Researcher: How can a small helical binder cover a patch of aromatic and aliphatic side chains while satisfying the charges around it? That is the problem on this phosphoribosyltransferase domain-containing protein from Spirochaetota.

The target sequence: MRCRSVEYCFDSAFPLFRYAGDVRTAVLAYKSGGRRSLAHFFAEVIAQMLQERFPGRIVVTVPPRPGKLRRKGWDQMEDIARLLERHHGIVVRRILTRADGLQQKALDLQGRAANMRGKIGIAKIFMRQPCAVPSDPVLLDDVLTTGATLSECARALKAAGSVRVDAVAIAAD

The starting binder: MTIEEFIERLIDEMEELAARSPEPRAARIRKSIAQLYEQREILRSEDPDEEINERIHVILLRVRLEIDR

Here is the predicted structure of the unmutated complex.
Amino acid sequence: MRCRSVEYCFDSAFPLFRYAGDVRTAVLAYKSGGRRSLAHFFAEVIAQMLQERFPGRIVVTVPPRPGKLRRKGWDQMEDIARLLERHHGIVVRRILTRADGLQQKALDLQGRAANMRGKIGIAKIFMRQPCAVPSDPVLLDDVLTTGATLSECARALKAAGSVRVDAVAIAAD
Amino acid sequence: MTIEEFIERLIDEMEELAARSPEPRAARIRKSIAQLYEQREILRSEDPDEEINERIHVILLRVRLEIDR
């Protein structure tokens, strides 16, 4: 299901499921409990989608949102990413970061919320490695709501040289 | 792994679970197994469209949740 707006920086977004009924129950159980069998199930379905629609493409993870406490550093999408790497031979890059330190100076100088627009960027250790940024990455996220986060990820990737950015999410609202 | 392989793996797991479960849980599990066999026959009889594939995956997800109990 495509987003209704064409203002996004990503070229397409493909949710596996509609966020309703049994799917909503499963996503909530996974988020709250980190259940291994659900991680394996989601990884299998994601891998199938990637192999069918995006063969050979490199996956780029969406960085976790700031400001929410995570249990002992647990990130449910990182579990899925590791399963994709270990069991399905999918290449995953963790090159995006939230801009906690990316715009400290700009915020102080201008004090404007609008300057937070570039909050997602390429992690600095990868800025000197041009081959670290894929030309046609596939973003991976859990729930597609507005698409704003995916669009910011795609903008950062395209600014760094990506030509095409597609996205896969577990579910869409 | 293919959707058919998902179904076959889950059937095996659910059969083991039913064998260890008391009634009425075992009856509910057998009903889920019957659903899995029906979906497998759909996949074997024709190439399903995107809507059929999503329905099958939702059924597989629901069965996976029951295994965790």

Modeller: All structures and outcomes here come from computational prediction, and none is measured. Each trial mutates the parent sequence, the best binder so far, and is compared with it. Mutated residues belong to the binder, and the residues they touch belong to the target.

Researcher: The first trial is I3->L/H57->R, in helices 1 and 3. What happens?

Modeller: The start has no reliable pose, so there are no earlier contacts. The pair comes out ahead in the prediction and becomes the parent. R57 hydrogen-bonds to the backbone of target L16 and lies against L16, F17 and V45, while L3 grazes Q48. Arginine's long stem and polar tip plausibly suit this loop, though neither mutation is tested alone.

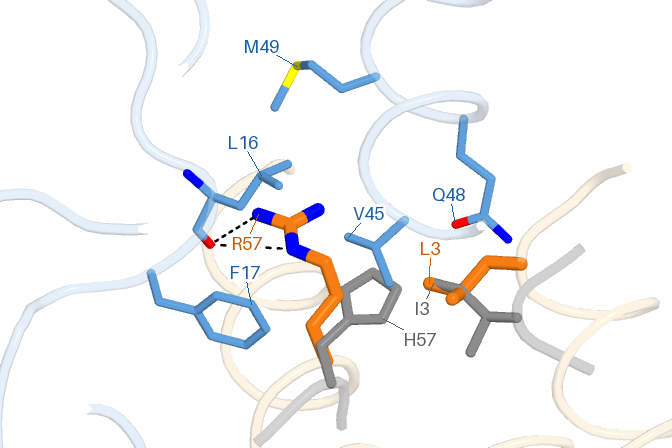
H57->R and I3->L near target L16, F17, V45 and Q48, with old side chains gray, new ones orange and target residues blue. Throughout, dashed lines are the polar contacts of just the one model drawn; some don't hold up in repeat predictions, and the text doesn't count them.

Researcher: What about E50->Y/R57->L? E50 rests on target F14, and R57 holds that loop.

Modeller: It falls far behind, with no dependable pose. Leucine cannot donate the side-chain hydrogen bond, a likely cost, but tyrosine may contribute too.

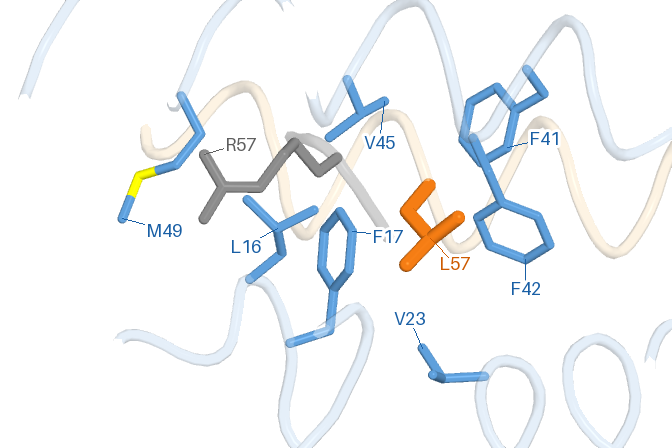
R57->L near target L16, F17 and V45.

Researcher: F6 in helix 1 touches target F41, E44 and V45. How does F6->V fare?

Modeller: It comes out ahead and is kept. V6 contacts E44 and Q48. Perhaps the ring crowds the target helix and a smaller side chain lets the binder settle.

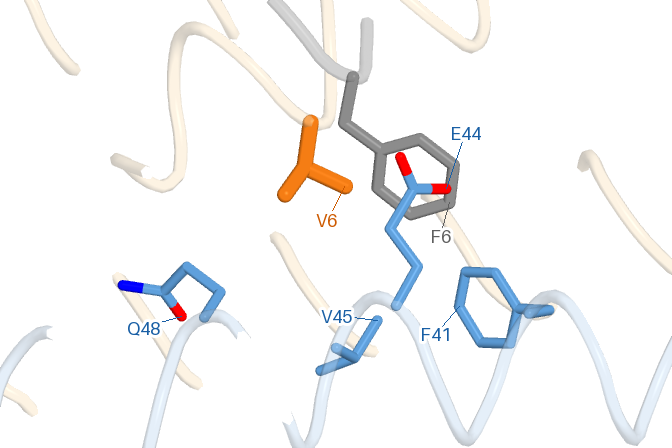
F6->V beside target F41, E44, V45 and Q48.

Researcher: And M1->E/E50->D? M1 touches target E44 and makes a backbone hydrogen bond to Q51; E50 now has no persistent contact.

Modeller: The prediction puts it far behind. E1 keeps the backbone bond and D50 forms a salt bridge with target R53, but positions 1 and 6 both lose their packing on E44. An acid near E44 may be repelled.

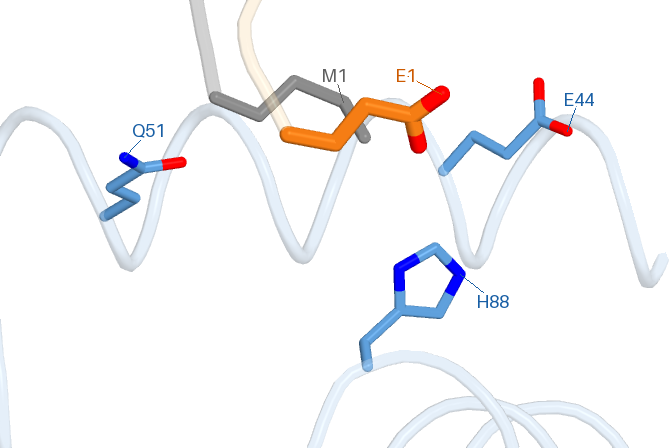
M1->E near target E44, Q51 and H88.

Researcher: Take D47->P/L60->M. Loop residue D47 makes no lasting contact, and L60 sits on target F41.

Modeller: This pair moves ahead, and both mutations stay. M60 still sits on F41, and P47 remains off the interface. Methionine may adapt better to the ring, or proline may stiffen the loop; the contacts cannot tell us.

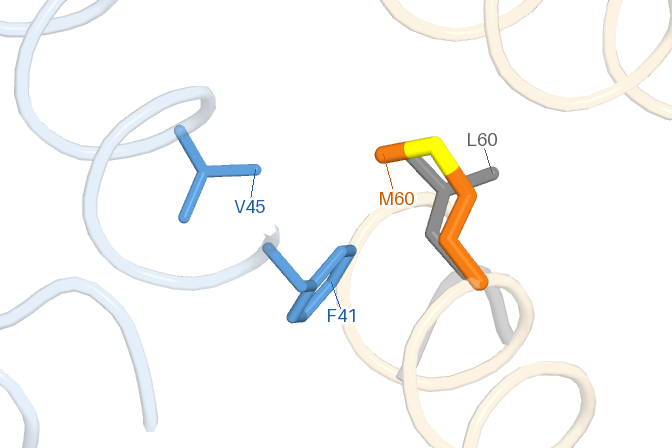
L60->M beside target F41 and V45.

Researcher: What of R64->A/L65->E, in helix 3? R64 touches target S37 and F41, and L65 touches A26 and L38.

Modeller: It lands far behind, and the pose becomes uncertain. Putting a charge against A26 and L38 is probably costly, although shortening R64 could also matter.

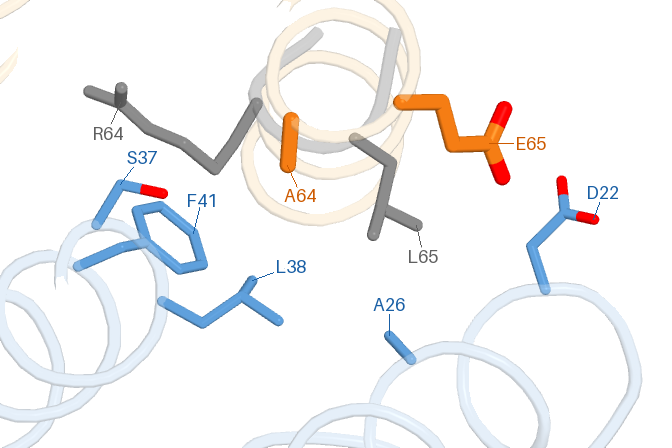
R64->A/L65->E overlaid on the parent's pose, near target A26, S37, L38 and F41.

Researcher: How about V6->I/V63->I? V6 meets target E44 and Q48, while V63 has no regular contact.

Modeller: They come out about level, so the parent stays. I6 and binder R57 each pick up V45, and I63 finds no partner. Position 6 seems to tolerate an extra carbon without profiting.

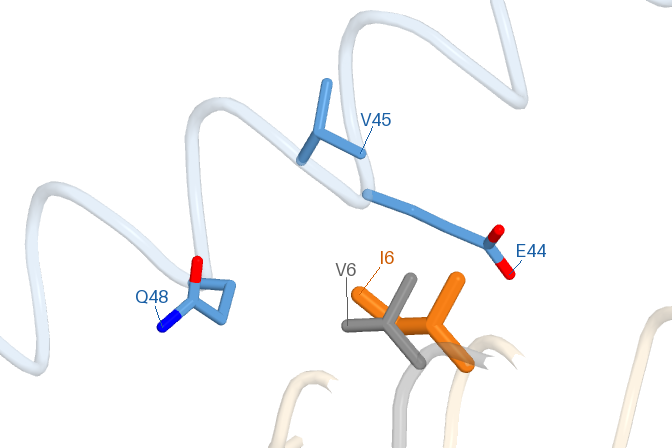
V6->I beside target E44, V45 and Q48.

Researcher: M60 lies on target F41. What does M60->I do?

Modeller: It drops far behind, leaving no trustworthy pose. Leucine and methionine both work here, so shape is the likely issue: isoleucine branches next to the backbone, which may hinder its fit or weaken the helix.

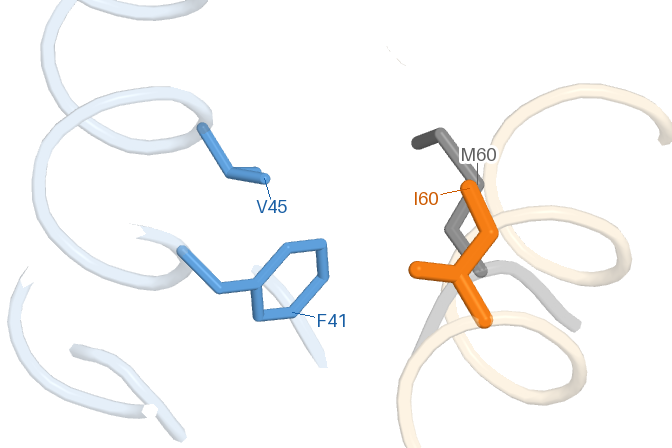
M60->I beside target F41 and V45.

Researcher: R9 forms a salt bridge with target E44, and R62 with target D22. What follows from R9->K/R62->Y?

Modeller: The variant comes out behind. K9 keeps its bridge and packs against E44, and binder R57 gains V45, but Y62 merely leans on D22. The lost charge pair is the likelier cause.

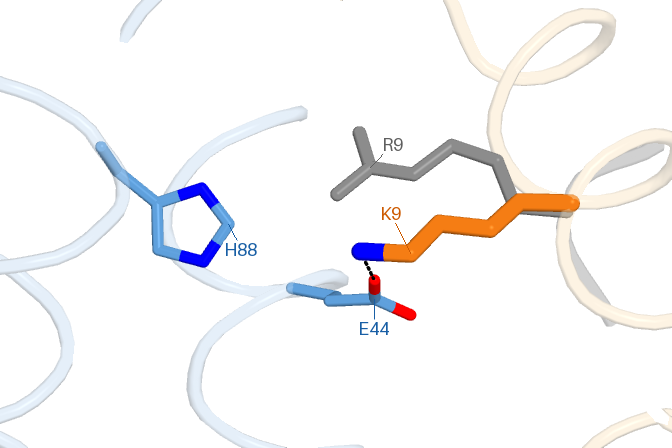
R9->K near target E44 and H88.

Researcher: And L3->F/L65->I? L3 touches target Q48; L65 touches A26 and L38.

Modeller: The prediction hardly changes, and the parent stands. F3 still meets Q48, I65 keeps only A26, and binder R57 adds V45. Both positions seem to accept another hydrophobic residue, unless opposing effects cancel.

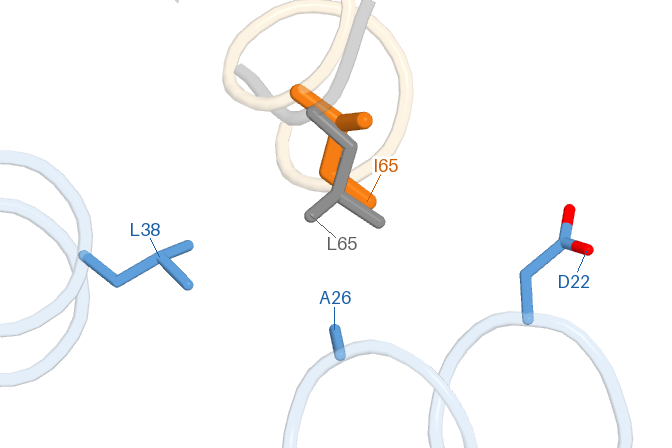
L65->I near target D22, A26 and L38.

Researcher: Consider L3->I/L61->K. L3 is on target Q48, and L61 nestles among F17, V23, A26, F41 and F42.

Modeller: That ends up far behind, without a credible pose. Lysine would bury a charge in a hydrophobic pocket, the probable cause, though the return to I3 may add to it.

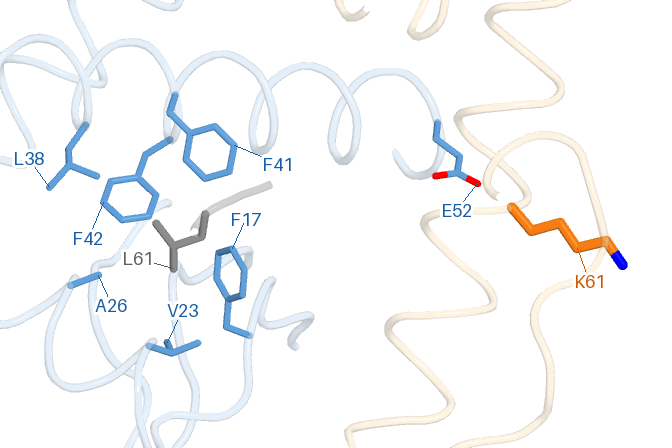
L61->K overlaid on the parent's pose, with target F17, V23, A26, F41 and F42.

Researcher: E15 in helix 1 has no stable target contact. What about E15->K?

Modeller: It finishes about even and is not kept. K15 also stays clear of the target, which may be why the charge reversal matters little.

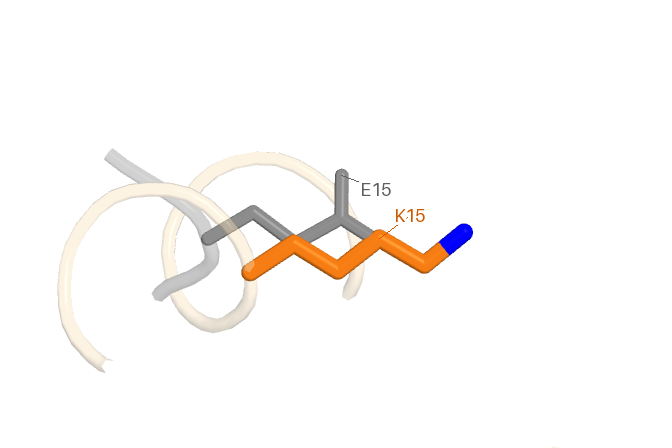
E15->K, with no target residue close enough to draw.

Researcher: How does E5->D/L65->F do? E5 has no persistent contact, and L65 lies on target A26 and L38.

Modeller: It comes out ahead and becomes the parent. F65 covers T25, A26, A29, R35 and L38, while D5 stays off the interface. Binder M1, E50 and V58 also gain target A47, F14 and V23, respectively. The ring probably fills this surface more fully, but its effect is not separated from that of D5.

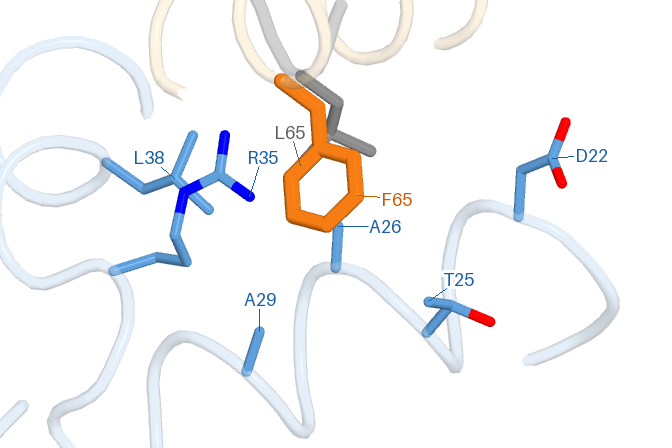
L65->F among target T25, A26, A29, R35 and L38.

Researcher: What about L61->E/D68->V? L61 fills its pocket, while D68 hydrogen-bonds to target S37 and makes a backbone hydrogen bond with R35.

Modeller: The pair trails far behind and has no reliable pose. As with lysine, a charge probably suits the pocket poorly, and valine cannot make the side-chain bond to S37.

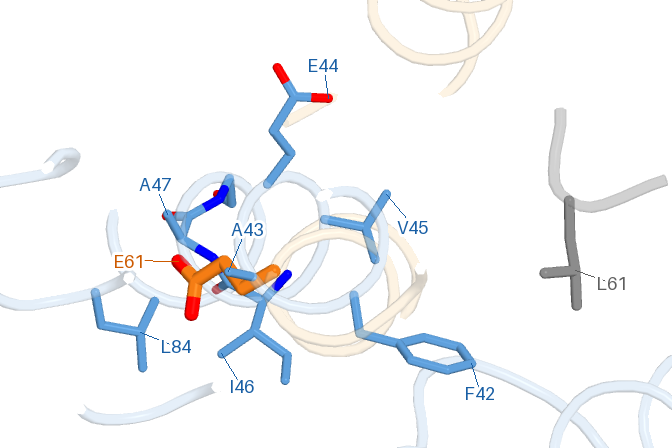
L61->E overlaid on the parent's pose, with target F42, E44, V45 and Q48.

Researcher: E13 in helix 1 makes no lasting target contact. And E13->K?

Modeller: It comes out behind. K13 makes none either, so the contacts leave this unexplained.

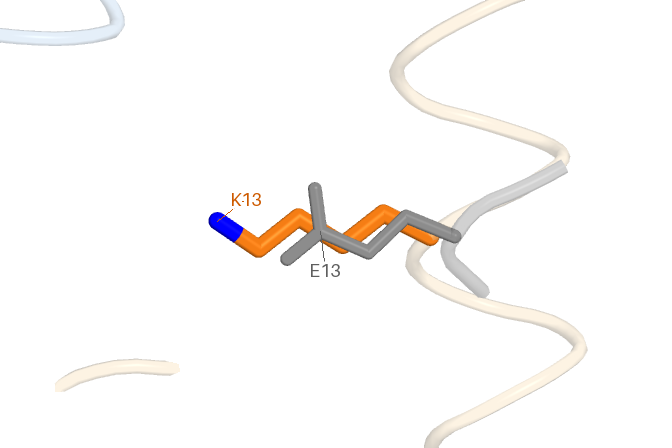
E13->K, with no target residue close enough to draw.

Researcher: Take R9->Y/F65->E. R9 pairs with target E44, and F65 spans the surface from T25 to L38.

Modeller: The prediction places it far behind, with no settled pose. Tyrosine cannot form the salt bridge and glutamate replaces a broad nonpolar contact; either could be responsible.

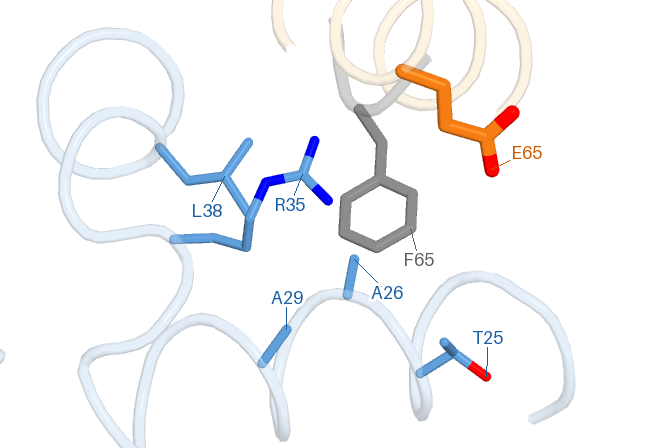
F65->E overlaid on the parent's pose, with target T25, A26, A29, R35 and L38.

Researcher: R64 now touches only target F41. What does R64->A do alone?

Modeller: It comes out roughly level, so R64 stays. Alanine still reaches F41, suggesting the long side chain is dispensable. That points to L65->E in the earlier pair, although the parent differed then.

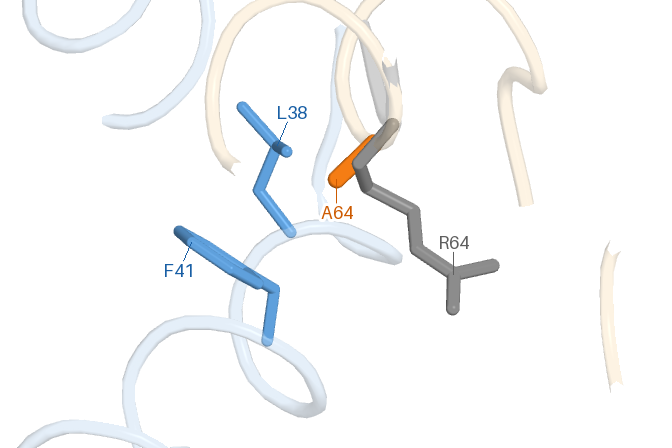
R64->A beside target L38 and F41.

Researcher: And M1->Y/F65->Q? M1 touches target A47 and Q48, and F65 lies across A26, L38 and their neighbours.

Modeller: It falls far behind, and no pose is dependable. Position 65 may dislike even an uncharged polar residue, though tyrosine at position 1 could share the blame.

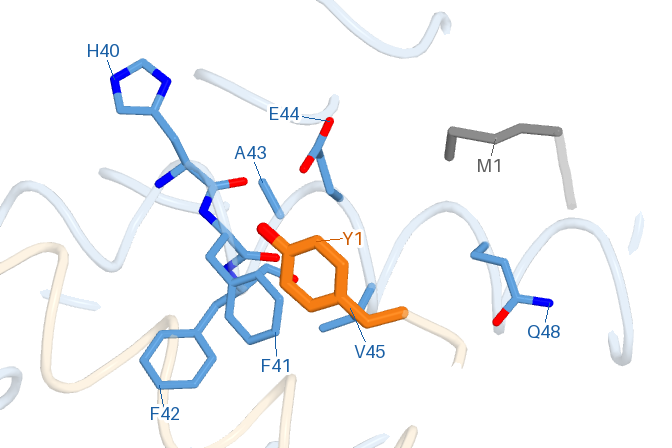
M1->Y overlaid on the parent's pose, with target F41, E44, V45 and Q48.

Researcher: Which design is best overall?

Modeller: The one carrying I3->L/E5->D/F6->V/D47->P/H57->R/L60->M/L65->F. It comes out far ahead of the start, with a confidently predicted interface.

Its sequence: MTLEDVIERLIDEMEELAARSPEPRAARIRKSIAQLYEQREILRSEPPDEEINERIRVIMLRVRFEIDR

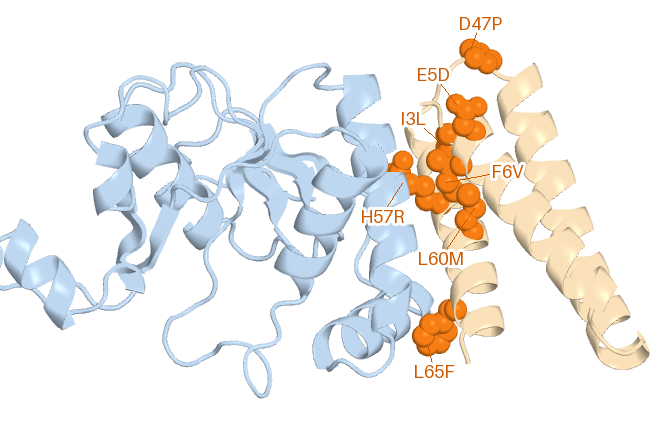
The final complex, with the target pale blue, the binder pale orange and side chains that differ from the start as orange spheres.

Researcher: What does this target want from a binder?

Modeller: The predictions favor a hydrophobic face on helix 3: leucine at 61 in the pocket lined by target F17, V23, A26, F41 and F42, methionine at 60 against F41, and phenylalanine at 65 over A26 and L38. Around it they favor arginine at 57 for the target L16 backbone, positive residues at 9 and 62 for target E44 and D22, and aspartate at 68 for target S37. On helix 1, a compact aliphatic residue at 6 does better than phenylalanine.

They argue against isoleucine at 60, lysine at 13, charges at 61, polar residues at 65 and probably an acid at 1. Much of this rests on paired mutations, so the evidence is most direct at positions 6, 13 and 60.